Mutating a minibinder against a gar galectin

The surface covered by the starting binder lay along the N-terminal strand of the target, a galectin from the gar family (Lepisosteidae), and reached across to the strand at its C-terminus. The binder was a 76-residue minibinder. All structures and binding outcomes here came from computation, and none was measured.

Target sequence: MSEVCVRNLAFKAGQTMKVKAAINSDASCFSINIGHSENDLALHFNPRFNAHGDSNTIVCNSRQGGAWGSEQRESVFPFQAGETFKVYITHNKDSFQVKLPDGNVVTFPNRHGDDMYNYFHMDGNAKFVSIKVD

Starting binder sequence: QKKEKEFIVRNTYHLVDGILVIVDEKMNEKELKKYLEAPKVSTGKYRAILPDPLIIELDEKGEEILLKKEIFQEIN

Backbone model:
């Protein structure tokens, strides 16, 4: 299991962040996190294969001052253990849009309401491959 | 139960506007060996301009073990 932290990569409203990663064959969960710091996350995107009482469920949340907000759960789960995936993330004042590998889009409110984030963190049972902001 | 040594592999990329992007990846010894053996290729507008990554050993608390690495630092 590896942890990756990318700092000073500006992600502005309207830009697209492409994240590529390889899911471990025995993965329980992983997360993609975007914000200002570990304690201030505008998007915590957490696919759970089998973790925290969830099975094949995407859970999204935010974190402010170290405190987690209200969880949002999705009805789709287009991730498979042992596969490499790409997701495309954008944001505006109202929300984040996460384009999933199957083409479905998860929408999560932009609770911080900022137009630029420069902290990226990936954790859990997926190996980071690449990040690109356009 | 021996505590496995951990490292941060720090890559720094120079953007066209002069901003430095810092990418830290935590690795154990086995992962570090694989990483150092793999070829590296720069792509897109985020290019690795610096020579080698900085390898930082971590202590048991997960904090960086400070060495005399001032030859890799710019003036503060």
């Amino acid at each position: 299991m590896s942890e990756v932290c990318v700092r000073n990569l500006a992600f502005k409203a309207g830009q697209t962040m492409k994240v590529k990663a390889a899911i471990n064959s025995d993965a329980s969960c992983f997360s993609i996190n975007i914000g200002h710091s570990e304690n201030d996350l505008a998007l915590h995107f957490n696919p759970r294969f089998n973790a925290h009482g969830d099975s094949n469920t995407i859970v999204c949340n935010s974190r402010q001052g170290g405190a987690w907000g209200s969880e949002q759960r999705e009805s789709v789960f287009p991730f498979q253990a042992g596969e490499t995936f790409k997701v495309y993330i954008t944001h505006n004042k109202d929300s984040f849009q996460v384009k999933l590998p199957d083409g479905n889009v998860v929408t999560f409110p932009n609770r911080h309401g900022d137009d630029m984030y420069n902290y990226f963190h990936m954790d859990g049972n997926a190996k980071f491959v690449s990040i690109k902001v356009d | 139960q021996k505590k496995e040594k951990e490292f941060i592999v720090r890559n720094t990329y120079h953007l066209v506007d002069g901003i430095l992007v810092i990418v830290d990846e935590k690795m154990n010894e086995k992962e570090l060996k694989k990483y150092l053996e793999a070829p590296k290729v720069s792509t897109g507008k985020y290019r690795a301009i610096l020579p080698d990554p900085l390898i930082i050993e971590l202590d048991e608390k997960g904090e960086e073990i400070l060495l005399k690495k001032e030859i890799f630092q710019e003036i503060n």

The binder's second strand ran beside the target's first, with backbone hydrogen bonds from binder I22, D24 and K26 to target R7, C5 and E3. Between these, binder V21, V23 and E25 rested on target L9, V6 and V4. Each mutant was made from the best design so far, called the parent sequence, and compared with it. All mutations were in the binder.

Against the target, E25Q with E31F made for a worse predicted binder. E25, in the second strand, had lain against target V4 and formed a salt bridge with target K127, while E31, in the first helix, had only grazed target M1. Both acidic charges were removed and a bulky ring was added, but the mutant could not be placed reliably on the target, so neither mutation could be singled out. The parent sequence was kept.

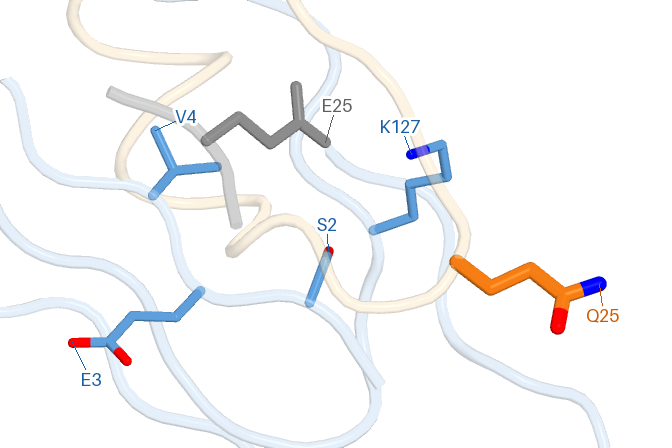
E25Q overlaid on the earlier pose near target S2, E3, V4 and K127, with the old side chain gray, the new one orange and target residues blue. Dashes in these pictures mark polar contacts in a single prediction; some don't hold up in repeat predictions, and the text doesn't count them.

Due to E25L, T43V and Y46H, the modelled interaction was reinforced. L25 gave up the salt bridge to target K127 but stayed on V4, a natural partner for leucine. V43, in the third strand, newly packed against target I131, while the loop residue H46 lost the tyrosine's contacts with target L9, K132 and V133. The pose shifted: binder V41 met target F128, and hydrogen bonds formed from S42 and E31 to the backbone of target V129 and M1, respectively. Engaging the C-terminal strand may have outweighed the losses. All three mutations were carried forward.

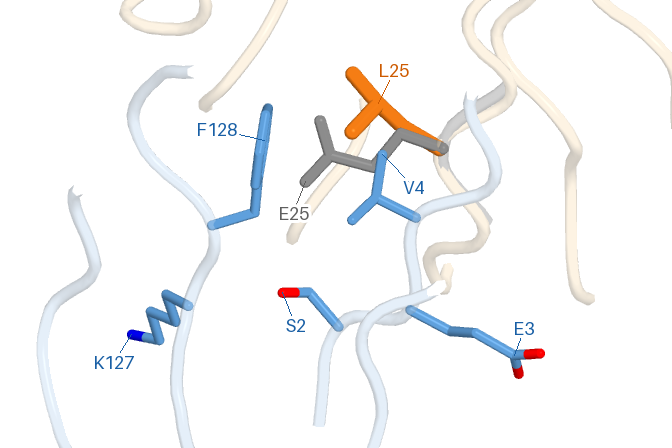
E25L beside target S2, E3, V4, K127 and F128.

There was reason to expect that R10L with L20I made binding much weaker. R10, in the first strand, had started out near the like charge of target R7, and L20, in the second, had hydrogen-bonded to target N8 through the backbone. Removing a repulsion might have seemed helpful, but the pair gave no dependable pose, and both were discarded.

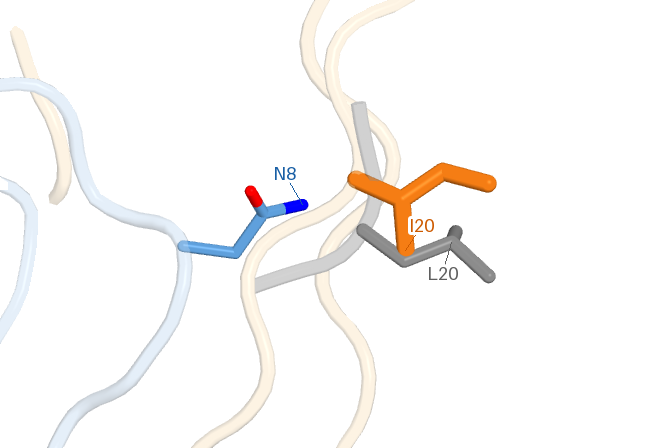
L20I next to target N8.

It seemed from the prediction that the V23T, D24E and K40M mutant bound far less strongly than the parent sequence. V23 had packed against target V6, D24 had paired with C5 and formed a salt bridge with R7, and K40, in the third strand, had brushed V129. No reliable complex emerged. A hydroxyl in a nonpolar contact or a longer acidic side chain could have disturbed the strand pairing, though neither was tested alone.

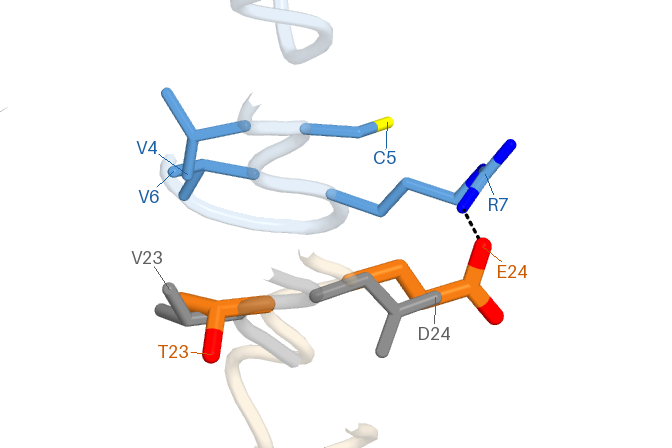
V23T and D24E along target V4, C5, V6 and R7.

A38P: a better predicted binder. Neither residue at this position, in the loop before the third strand, made lasting contact with the target, but the strand changed register. Binder P39 replaced V41 on target F128, and K40 paired with the backbone of V129 and I131. S42 left V129 to pair with I131 and V133, and V43 came off I131. Proline restricts the backbone and may have steered the strand into this alignment. A38P joined the parent sequence.

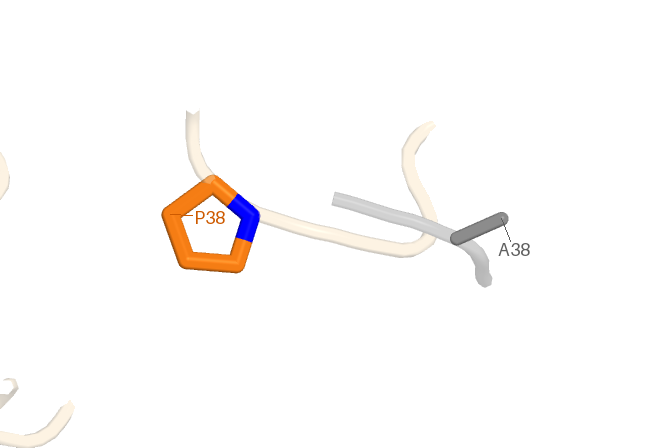
A38P, with no target residue close enough to be drawn.

Against the target, I22L made for a far worse binder in the model. I22 had paired with the backbone of target R7, and the mutant had no trustworthy pose. Leucine can make the same backbone bonds, so the contacts did not explain the loss. The parent sequence stayed.

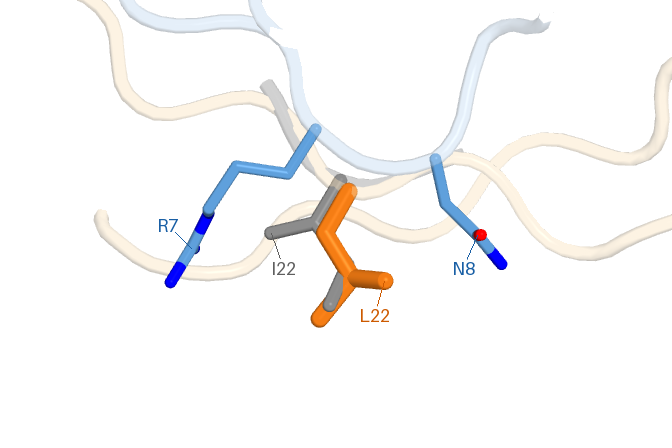
I22L near target R7 and N8.

Due to I22P, D24Y and S42A, the predicted interaction was badly undermined. I22 and D24 had paired with target R7 and C5, and S42 had paired with I131 and V133 while leaning on K132. The mutant found no convincing placement. Proline lacks the amide hydrogen used in strand pairing, making I22P a plausible cause, although the other two mutations may have contributed.

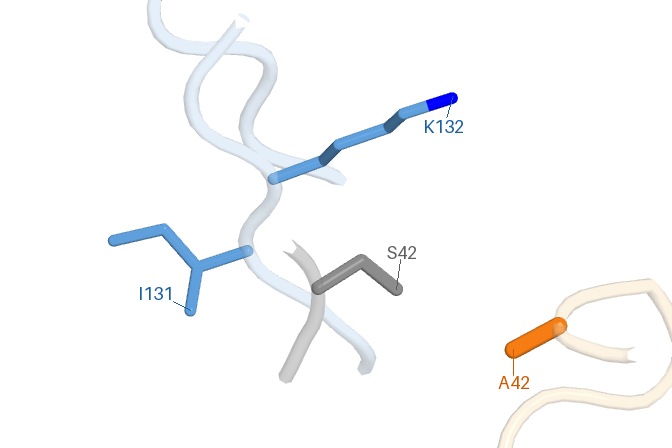
S42A overlaid on the earlier pose beside target I131 and K132.

There was reason to expect that S42F with P53E made binding weaker. F42 lost the serine's hold on target I131, K132 and V133, and E53, in the fourth strand, came to skim V129. The pose shifted so that binder L54 and I55 took over target F128 and V129 from P39 and K40, and binder R10 approached the like charge of target R7. The fourth strand was apparently a poorer partner than the third, and neither mutation was kept.

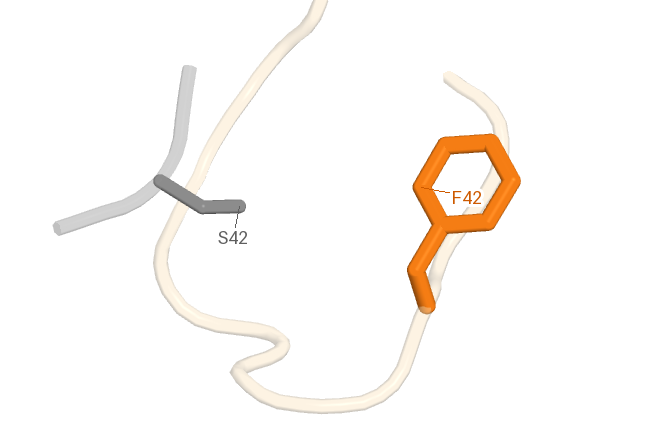
S42F, with no target residue within drawing range.

It seemed that the P51V mutant, as modelled, bound more strongly than the parent sequence. Position 51, in the fourth strand, had no stable target contact before or after. Valine suits a β-strand much better than proline, so the benefit may have come through the binder's own fold. P51V was carried forward.

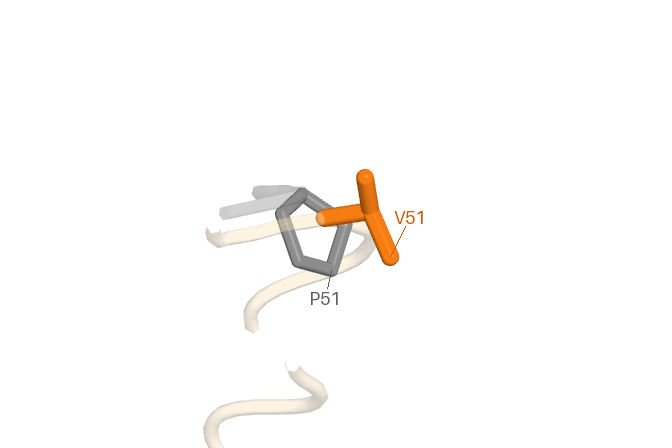
P51V, shown without any nearby target residue.

K26R, K40E and V41P: a far worse predicted binder. R26, in the second strand, kept the backbone pairing with target E3 and added contacts along M1, S2 and E3. The third strand, however, came away. E40 no longer paired with target V129 and I131, P41 lost the valine's packing on L9 and I131, and binder P39 and S42 also lost contacts. A proline within the strand probably disrupted it, though the charge reversal could also have mattered. The set was dropped.

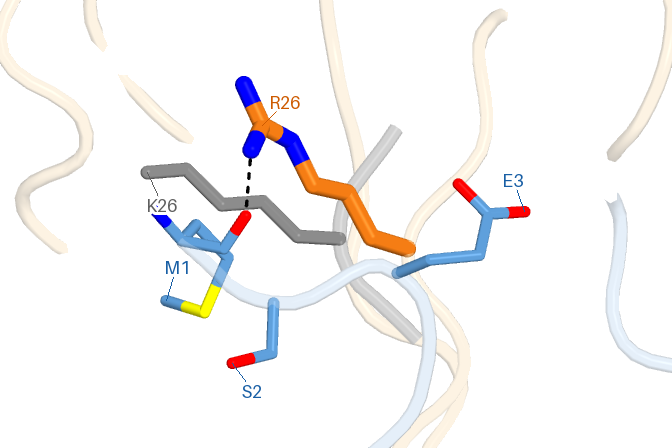
K26R against target M1, S2 and E3.

Against the target, K34D made for a much worse predicted binder. This first-helix position had no lasting target contact with either side chain, yet the binder adopted a different pose. Aspartate reverses the charge and is a poor helix former, so the effect may have arisen within the binder. K34 was retained.

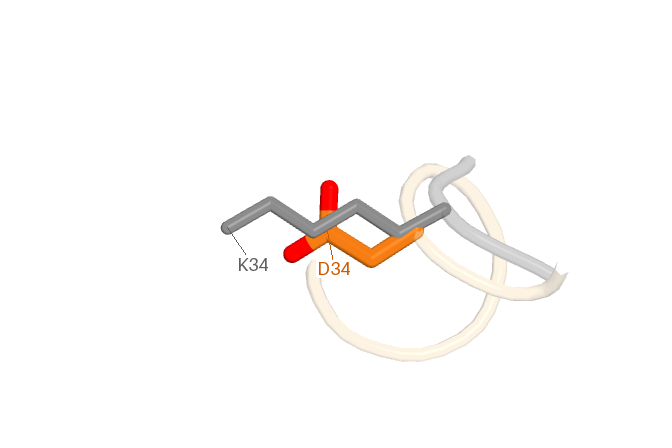
K34D, with no target residue near enough to show.

Due to L20G, D24N and K40R, the computed interaction was severely undermined. The original residues had all made backbone hydrogen bonds: L20 to target N8, D24 to C5, and K40 to V129 and I131. The mutant could not be positioned with any certainty. Glycine may have loosened the strand, and asparagine removed a negative charge near target R7, but these effects could not be separated.

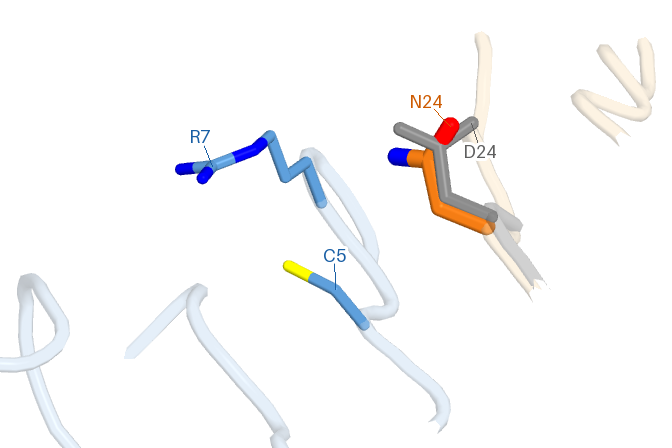
D24N overlaid on the earlier pose near target C5 and R7.

There was reason to expect that L20W, V21I and I22D made binding neither stronger nor weaker. W20 still hydrogen-bonded to target N8, I21 still packed on L9, and D22 still paired with R7. Backbone bonds can survive large side-chain changes, and an aspartate may suit the neighborhood of an arginine, although no salt bridge appeared. With no gain, the parent sequence stood.

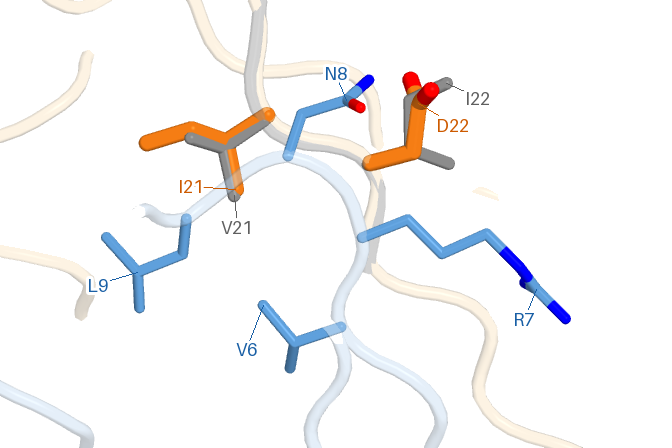
V21I and I22D along target V6, R7, N8 and L9.

It seemed from the model that the I19L, L25Y and S42D mutant bound less strongly than the parent sequence. L19, in the second strand, lost a glancing contact with target N8. Y25 lay against target S2 and E3 instead of V4, while D42 kept the serine's contacts with I131, K132 and V133. Losing the nonpolar fit on V4 was a plausible cost, and the mutations were set aside.

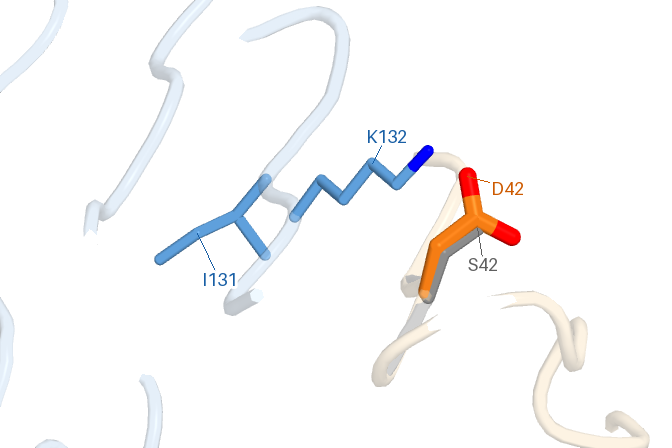
S42D beside target I131 and K132.

I19T and G44H: a far worse predicted binder. T19 still only grazed target N8, but H44, in the loop after the third strand, lost the glycine's backbone bond to V133. Binder K40 came unpaired and V41 replaced P39 on target F128, suggesting that the register had slipped. A new salt bridge from binder K26 to target E3 did not compensate. Glycine's flexibility may have been needed here, though G44H was not tested alone.

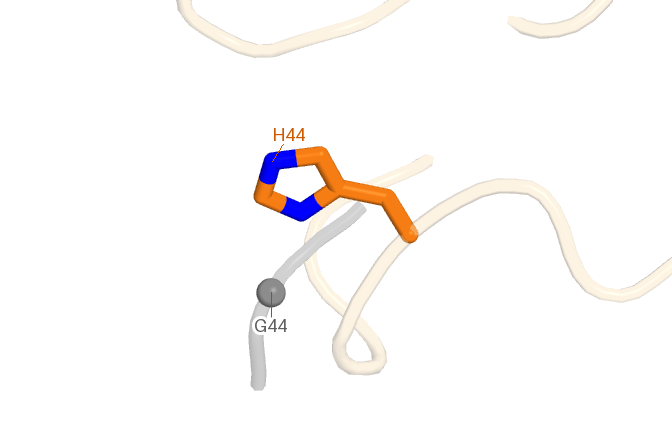
G44H, with no target residue close enough to include.

Against the target, L20Q made for a far worse modelled binder. The hydrogen bond to target N8 disappeared, and in a different pose Q20 merely brushed V129. Since tryptophan had been tolerated in one combination, the position may favor a large nonpolar side chain, although the isoleucine mutant, which also carried R10L, had fared poorly. L20 stayed.

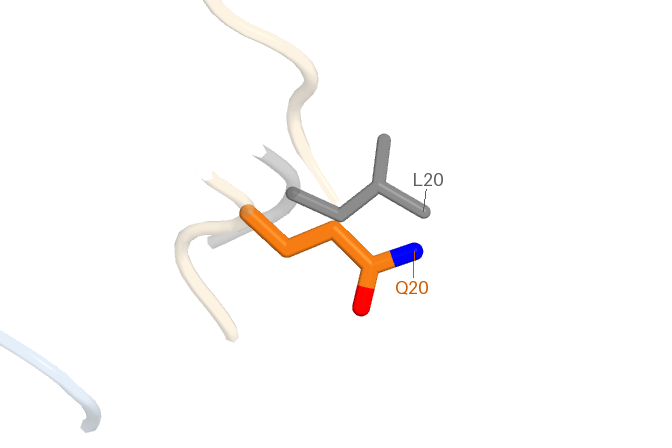
L20Q, drawn without neighboring target residues.

Due to H14R, the predicted interaction was reinforced. Neither histidine nor arginine at this first-strand position was in steady contact with the target, so the contacts offered no explanation. H14R became part of the parent sequence.

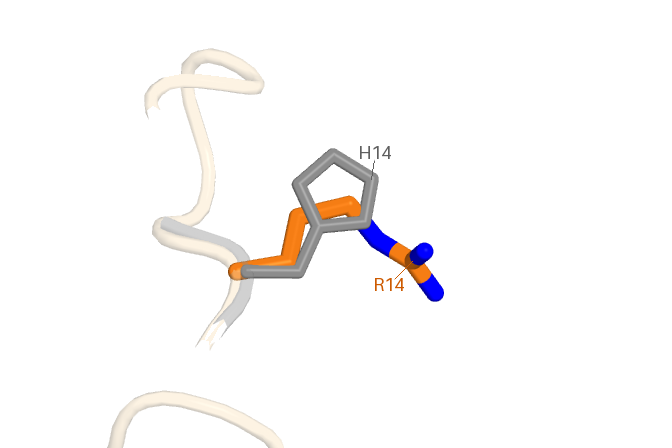
H14R, with no target residue in drawing range.

There was reason to expect that V21I made binding much weaker. V21 had packed on target L9, whereas I21 met F128 and V129 in a different pose. The same mutation had been tolerated alongside L20W and I22D in an earlier parent sequence, so the effect of the extra methyl group apparently depended on its surroundings. V21 was kept.

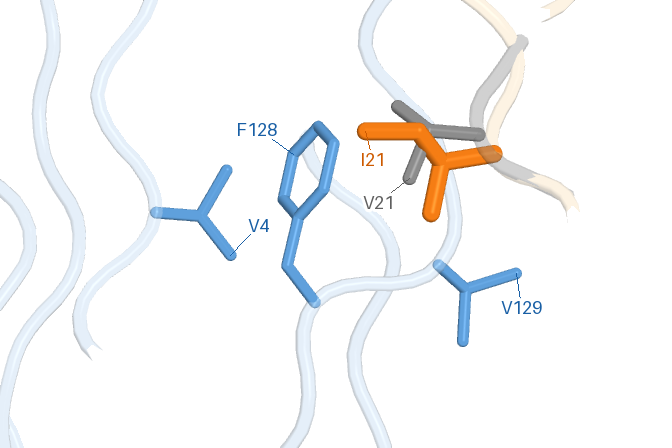
V21I near target V4, F128 and V129.

It seemed that the P53E and D59T mutant was computed to bind more strongly than the parent sequence. Both positions lay in the fourth strand, without stable target contacts before or after. Removing a proline and adding a strand-favoring threonine may have steadied the binder's sheet. Both were kept, and the earlier setback with P53E may therefore have owed more to S42F.

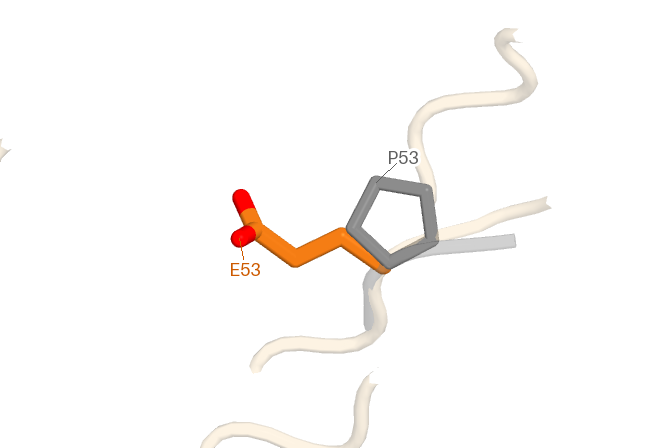
P53E, with no target residue close enough to be shown.

That mutant was the best design overall. It carried H14R, E25L, A38P, T43V, Y46H, P51V, P53E and D59T, had a confidently modelled interface, and was predicted to bind far better than the starting design.

Final binder sequence: QKKEKEFIVRNTYRLVDGILVIVDLKMNEKELKKYLEPPKVSVGKHRAILVDELIIELTEKGEEILLKKEIFQEIN

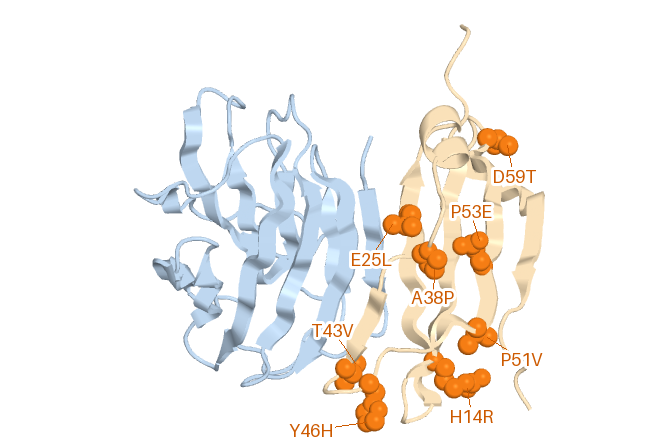
The final complex, with the target pale blue, the binder pale orange and side chains that differ from the start as orange spheres.

The predictions favored a binder that paired a strand with each of the target's terminal strands. On the N-terminal side, binder I22, D24 and K26 supplied the backbone pairing, and L20 bonded to target N8. Compact nonpolar side chains, V21, V23 and L25, covered target L9, V6 and V4, while the acidic D24 met R7 and E31 reached the backbone of M1. On the C-terminal side, binder K40, S42 and G44 paired with target V129, I131 and V133. The nonpolar P39 covered target F128, V41 lay on L9 and I131, and the small, polar S42 rested against K132.

Away from the interface, the predictions favored proline at binder position 38, arginine at 14 and a fourth strand without its prolines at 51 and 53. They disfavored mutants with proline inside either pairing strand or bulky rings at 25, 42 or 44, although these were seen only in combinations. The single mutations to avoid were L20Q, K34D and even the conservative V21I and I22L.